Researcher: The target is a PKD domain-containing protein from Nocardioides, possibly a single domain of it: MQPPGGETLVNFRTNFYTEQEPFTRTVQLLGRRVDLRIWPSQFHWRFGDGADLATSDAGAPYPDLQITHAYESKGGVSPSVDTTYAAQFRVDGGAWRDVDGTVTIPGSPVRLQVRTARPVLVSYQ

The starting binder is a nanobody, numbered sequentially rather than by an antibody scheme: EVQLLESGGGLVQAGDSLRLSCAASGRASSLIQMGWFRQAPGKEREFVAAINYFGNKTYYADSVKGRFTISRDNAKNTVYLQMNSLKPEDTAIYYCAAKRSSSDPDRSLRYKYYYWGQGTQVTVSS

Co-folded model of the target and the binder:
């Protein structure tokens, strides 16, 4: 989940966020019912210009800017965020136990054009 | 557009119990970690308790451990703080707080919480 708009300006703090929610799954494993509950625990932002950032925050949409990055050169970038999930499991409705380790799901890149500011004001529609 | 609304504060005697509620509205399902902070007159806002989305991890300030219990009901988008054995030093405005991610290291850091309620007063008399 990347900010909308598809464009930003050189040296402008571009806002980033993702909307990953906790979820559950049920699977059968070796004849037993295994329930899983899974939640996001860490985010790795790659901004497409070689910069990256690891956060525990998913960011927020405007105006609550939490995760920002300013690009220093015009051109196309393809930022992305990978989400790391922690989990618990239970077998046949028993007690919940922690899953050792985590799983990281890569996010799809979003295309973003970085433009220079013009000296003449323009109308935005 | 997330809004948090606290209720349940009041005036009680030392040793009494109170239960605070914080109802979330708007995009409340994205509130992965929720917590309570408090601010006594003339003091900075301090951490009280936090809970993750599934309720399997709870955290408490040392001053409230064993007396306070945090819980949440995701079907009602509500977090609770059960406060037992209240003391005069528990007198404060209690604020509900939330953030869109969970991280154990950041659970007590008030500047990491983006959504805040307006607070509810708890007053504990001797």

Where does it sit?

Modeller: Against the target's strand residues 23–24, 37–40 and 88, and the neighbouring loops around Glu19, Asp57 and Gln66. Every structure and effect on binding here is computed, not measured. Each mutant is compared with the parent, the best nanobody so far.

Researcher: What about Ser29 to Asn in CDR1, with Asn52 to Met, Tyr53 to Phe and Phe54 to Tyr in CDR2?

Modeller: Affinity is expected to fall. In the parent, Ser29 hydrogen-bonds to target Glu21, Tyr53 rests on target Pro22, and Phe54 lies against that proline and the strands. The mutant has no reliable pose, so the cause is unclear.

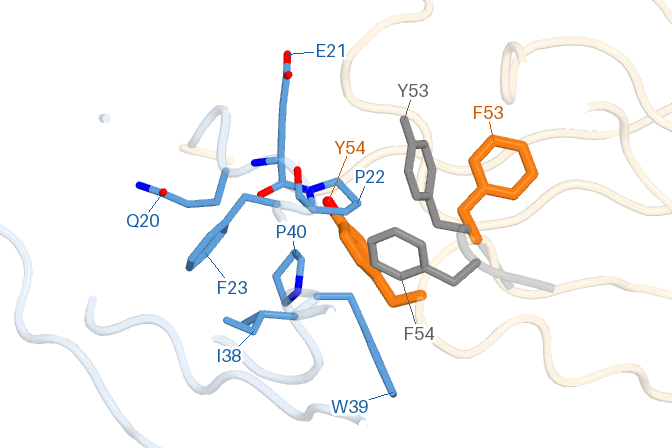
Phe54 to Tyr and Tyr53 to Phe, overlaid on the parent's pose near target Pro22 and Trp39, with old side chains gray, new ones orange and target residues blue. In every panel, a dashed line is a polar contact in that particular model; the text goes by what most predictions agree on, which may be fewer bonds.

Researcher: Arg27 to Met in CDR1, with Lys99 to Met, Ser101 to Thr and Ser102 to Glu in CDR3?

Modeller: This is expected to reduce affinity. Methionine cannot keep Arg27's salt bridge to target Glu19, and Ser101's hydrogen bonds to target Ser56 and Asp57 may be disturbed. With the pose uncertain, both are inferences.

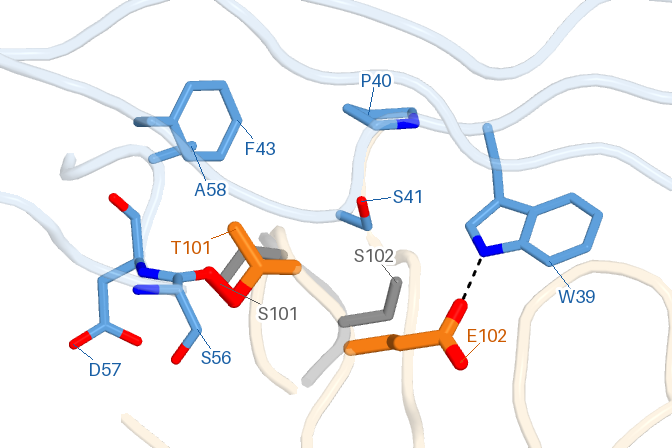
Ser101 to Thr and Ser102 to Glu near target Ser56 and Asp57.

Researcher: Ile32 to Ser in CDR1, with Phe54 to Asn?

Modeller: Reduced affinity is expected. Both original side chains cover target Pro22, and smaller polar ones probably leave it exposed, though no dependable pose confirms that.

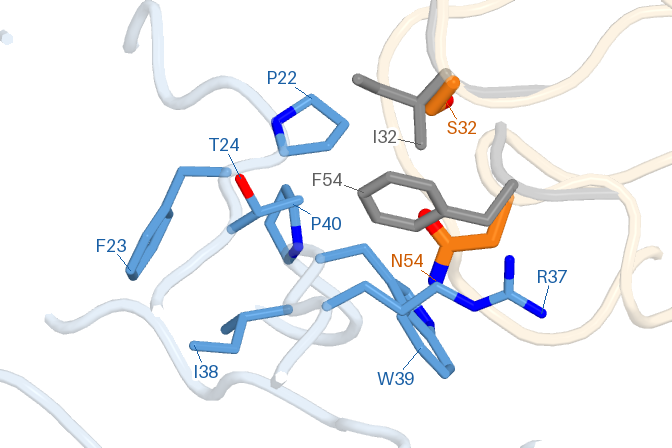
Phe54 to Asn and Ile32 to Ser, overlaid on the parent's pose near target Pro22 and Trp39.

Researcher: Ser29 to Leu, Ser102 to Leu and, in CDR3, Tyr114 to Phe?

Modeller: Expected affinity stays about level. Leucine cannot reproduce Ser29's hydrogen bond, while Ser102 only grazes the target and Tyr114 lies against target Asp64 and Gln66. The new contacts are unresolved.

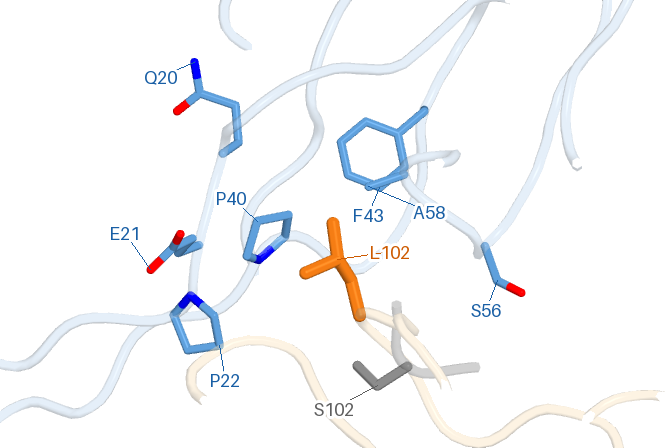
Ser102 to Leu near target Pro40 and Ser56.

Researcher: Arg27 to His, Ser29 to Tyr and, in CDR3, Asp106 to Gln?

Modeller: Little change in affinity is expected. The original residues bond to target Glu19, Glu21 and Ser56, respectively. Their replacements can still hydrogen-bond, but the pose is too uncertain to say whether they do.

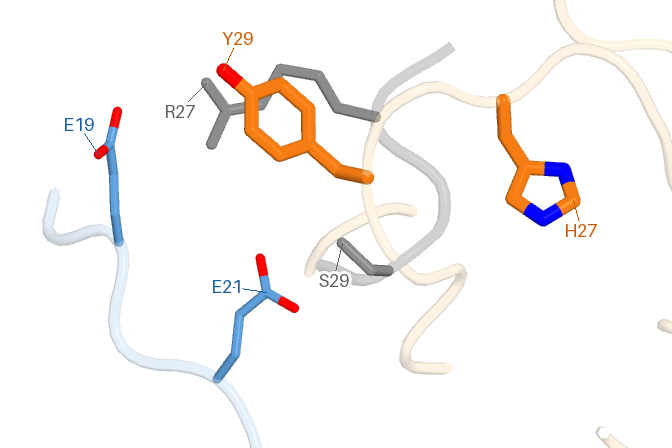
Ser29 to Tyr and Arg27 to His near target Glu19 and Glu21.

Researcher: Asp106 to Gly, Ser108 to Pro and Tyr114 to Asn, all in CDR3?

Modeller: These are expected to leave affinity much the same. The hydrogen bond from position 106 to target Ser56 disappears, while Asn114 makes one to target Gln66, perhaps compensating. Position 108 has no lasting contact either way.

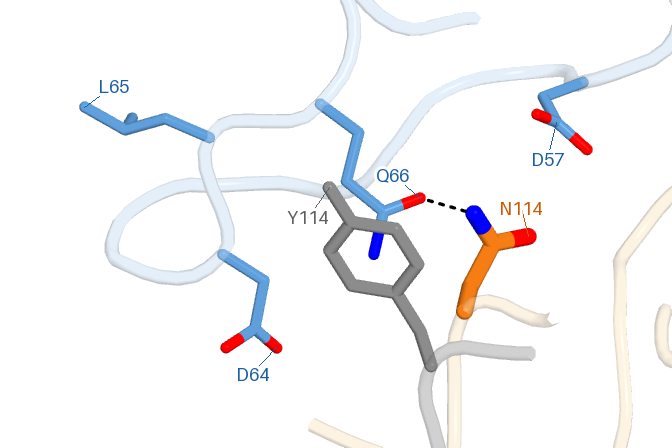
Tyr114 to Asn near target Asp64 and Gln66.

Researcher: Tyr114 to Asn with Lys112 to Arg and, in CDR2, Thr58 to Ile?

Modeller: Again, expected affinity hardly moves. Asn114 only brushes the tyrosine's partners. Arg112 grazes target Asp57, as lysine does, and also Gln66. Position 58 stays off the interface.

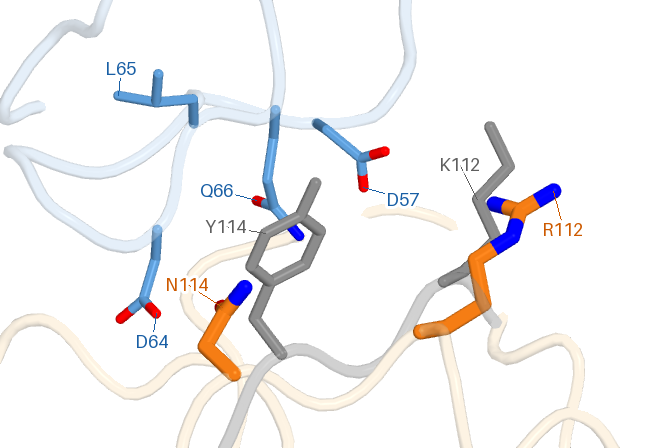
Tyr114 to Asn and Lys112 to Arg near target Asp57 and Gln66.

Researcher: Phe54 to Trp alone?

Modeller: Comparable affinity is expected. Tryptophan keeps the packing on target Pro22, Thr24, Arg37 and Trp39, and trades packing on Ile38 for a hydrogen bond to its backbone. A larger ring apparently fits.

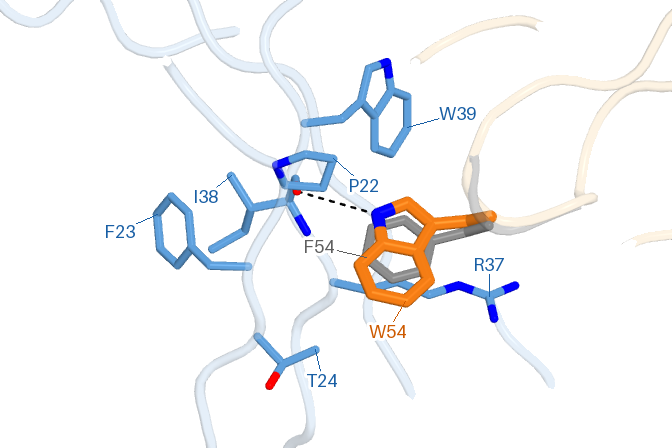
Phe54 to Trp near target Pro22, Ile38 and Trp39.

Researcher: Phe54 to Leu?

Modeller: That is expected to reduce affinity. No reliable pose emerges, but leucine lacks a broad, flat ring, suggesting that hydrophobicity alone is insufficient here.

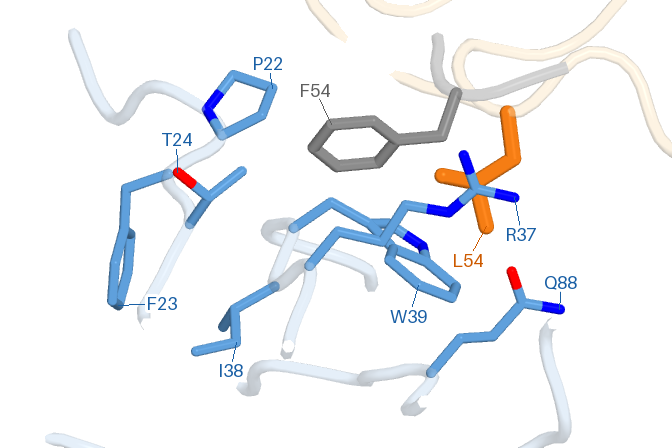
Phe54 to Leu near target Pro22, Arg37 and Trp39.

Researcher: Tyr111 to Glu, in CDR3?

Modeller: It is expected to enhance affinity, and this mutant becomes the parent. Neither side chain holds a target contact. However, the nanobody's Arg100 gains a backbone hydrogen bond with target Ala58, and Ser101 gains a hydrogen bond to target Ser56, so the loop may settle differently.

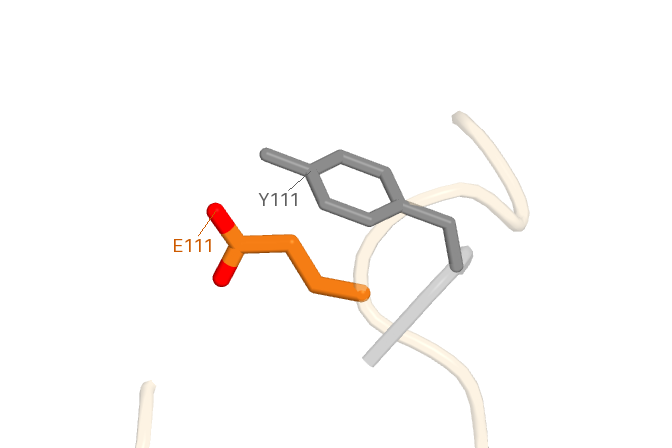
Tyr111 to Glu, with no target residue close enough to draw.

Researcher: Ser30 to Gly and Met34 to Thr in CDR1, with Asn52 to Thr and Lys112 to Arg?

Modeller: Enhanced affinity is expected, and all are carried forward. Arg112 now lies against target Gln66. Gly30, like serine, only skims the target, and positions 34 and 52 stay clear. Elsewhere, Phe54 reaches target Phe23, and Ser102 hydrogen-bonds to the backbone of target Ser41. No single substitution can be credited.

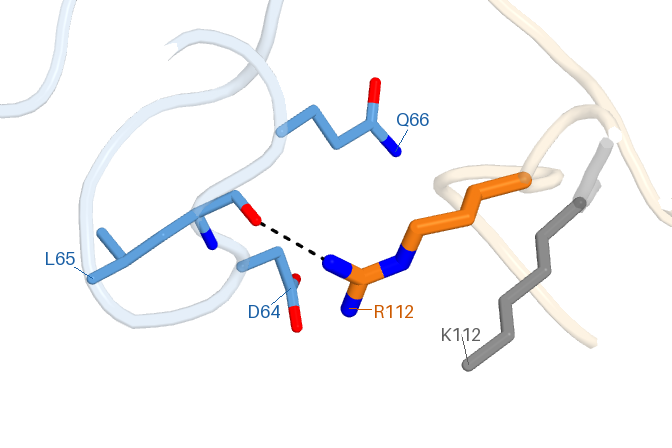
Lys112 to Arg near target Gln66.

Researcher: Ser29 to Arg, Gly30 to Arg and Ser102 to Tyr?

Modeller: Together they are expected to enhance affinity, giving a new parent. Arg29 replaces a hydrogen bond to target Glu21 with a salt bridge, and Arg30 pairs with target Glu19. Tyr102 trades the Ser41 bond for packing on target Trp39. Charge pairing and aromatic contact plausibly outweigh the packing lost between Ile32 and target Pro40, and between Arg112 and target Gln66.

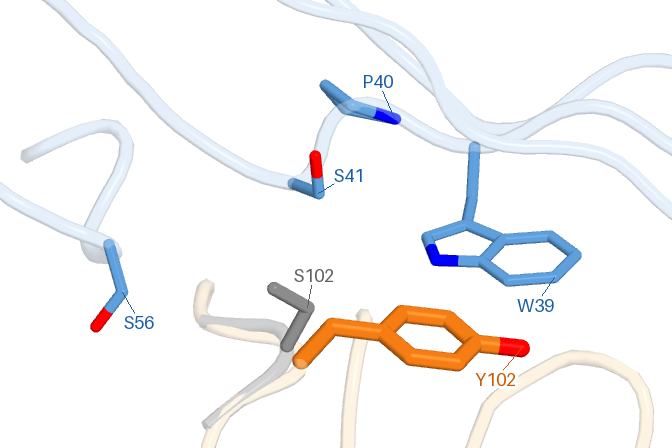
Ser102 to Tyr near target Trp39 and Ser41.

Researcher: Arg30 to Ser, Asn56 to Leu in CDR2, Tyr102 to Lys and Tyr114 to Met?

Modeller: A large drop in affinity is expected. In this parent, Tyr114 hydrogen-bonds to target Asp57 and Gly59 and packs along their loop, while Asn56 touches target Gln88. Losing both tyrosine rings and Arg30's charge may strip away too much, but the mutant's pose is unresolved.

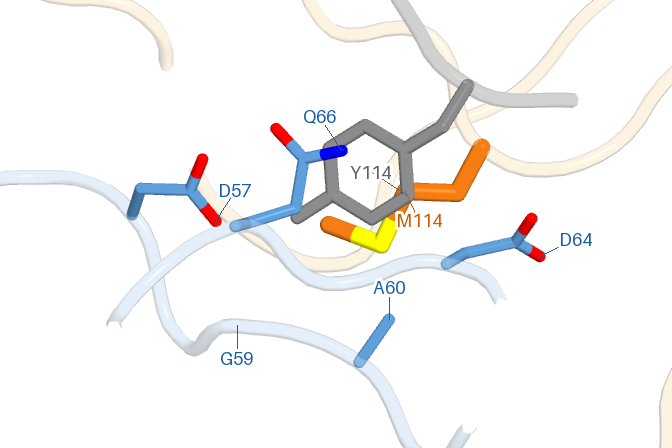
Tyr114 to Met near target Asp57, Gly59 and Gln66.

Researcher: Phe54 to Tyr on its own?

Modeller: This is expected to reduce affinity sharply. Tyrosine hydrogen-bonds to the backbone of target Phe23, but loses packing on target Phe23 and Ile38 and the backbone bond to target Arg37. The hydroxyl probably shifts the ring, and a new salt bridge from Arg30 to target Glu21 does not compensate.

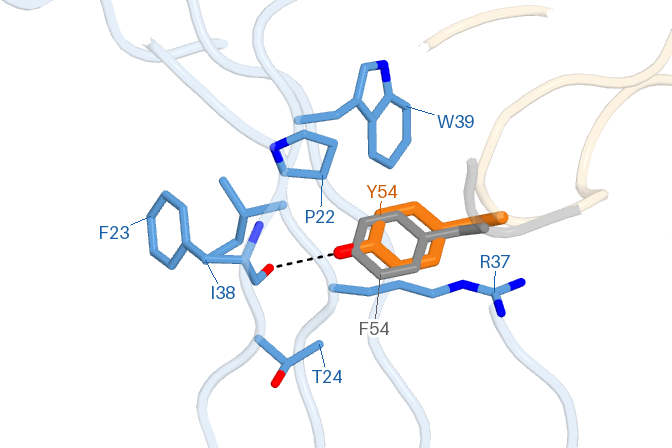
Phe54 to Tyr near target Phe23, Arg37 and Ile38.

Researcher: Arg30 to Gly with Ile32 to Leu?

Modeller: The pair is expected to enhance affinity and is kept. Leu32 covers target Pro40 as well as Pro22, perhaps because its branching fits better. Gly30 gives up the salt bridge to target Glu19, and Arg100 loses a bond to the backbone of target Gln20, so neither appears essential.

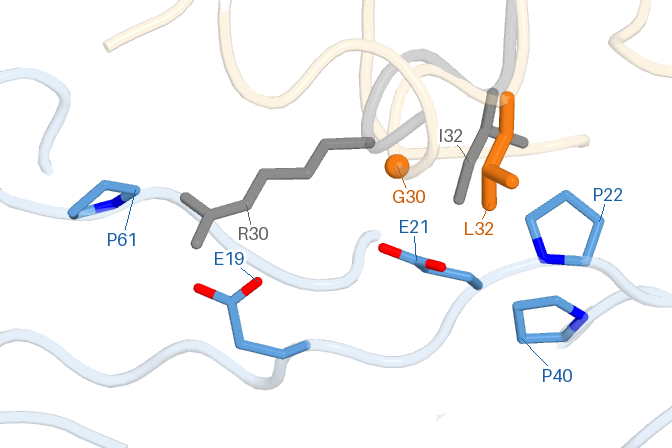
Ile32 to Leu and Arg30 to Gly near target Pro22, Pro40 and Glu19.

Researcher: Which design is best overall?

Modeller: That last mutant, with a confidently modelled interface and far higher expected affinity than the start: EVQLLESGGGLVQAGDSLRLSCAASGRARGLLQTGWFRQAPGKEREFVAAITYFGNKTYYADSVKGRFTISRDNAKNTVYLQMNSLKPEDTAIYYCAAKRSYSDPDRSLRERYYYWGQGTQVTVSS

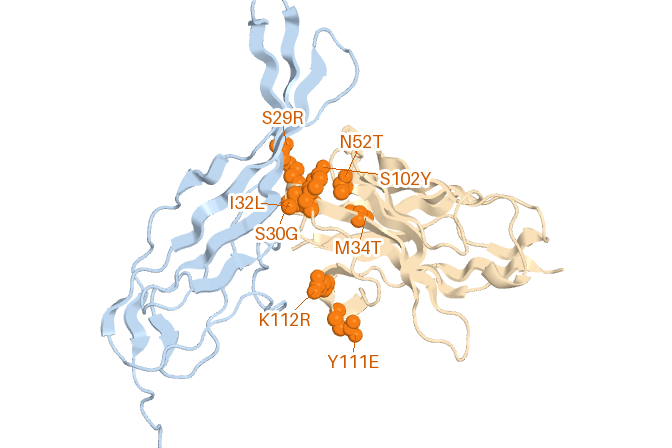
The final complex, with the target pale blue, the nanobody pale orange and side chains that differ from the start as orange spheres.

Researcher: So what does this target want?

Modeller: The predictions favor phenylalanine at nanobody position 54, against target Pro22 and the strands. Tryptophan appears tolerated there, but leucine and tyrosine are best avoided.

Around it, the favored design has Leu32 on the target's prolines, Tyr102 on target Trp39, and Arg27 and Arg29 opposite target Glu19 and Glu21, though none is assessed alone. Arg100, Ser101, Ser103 and Tyr114 hydrogen-bond to the target's 56–59 loop, apparently helped indirectly by Glu111. The predictions caution against removing several of these contacts together, or trading close packing for an extra polar bond.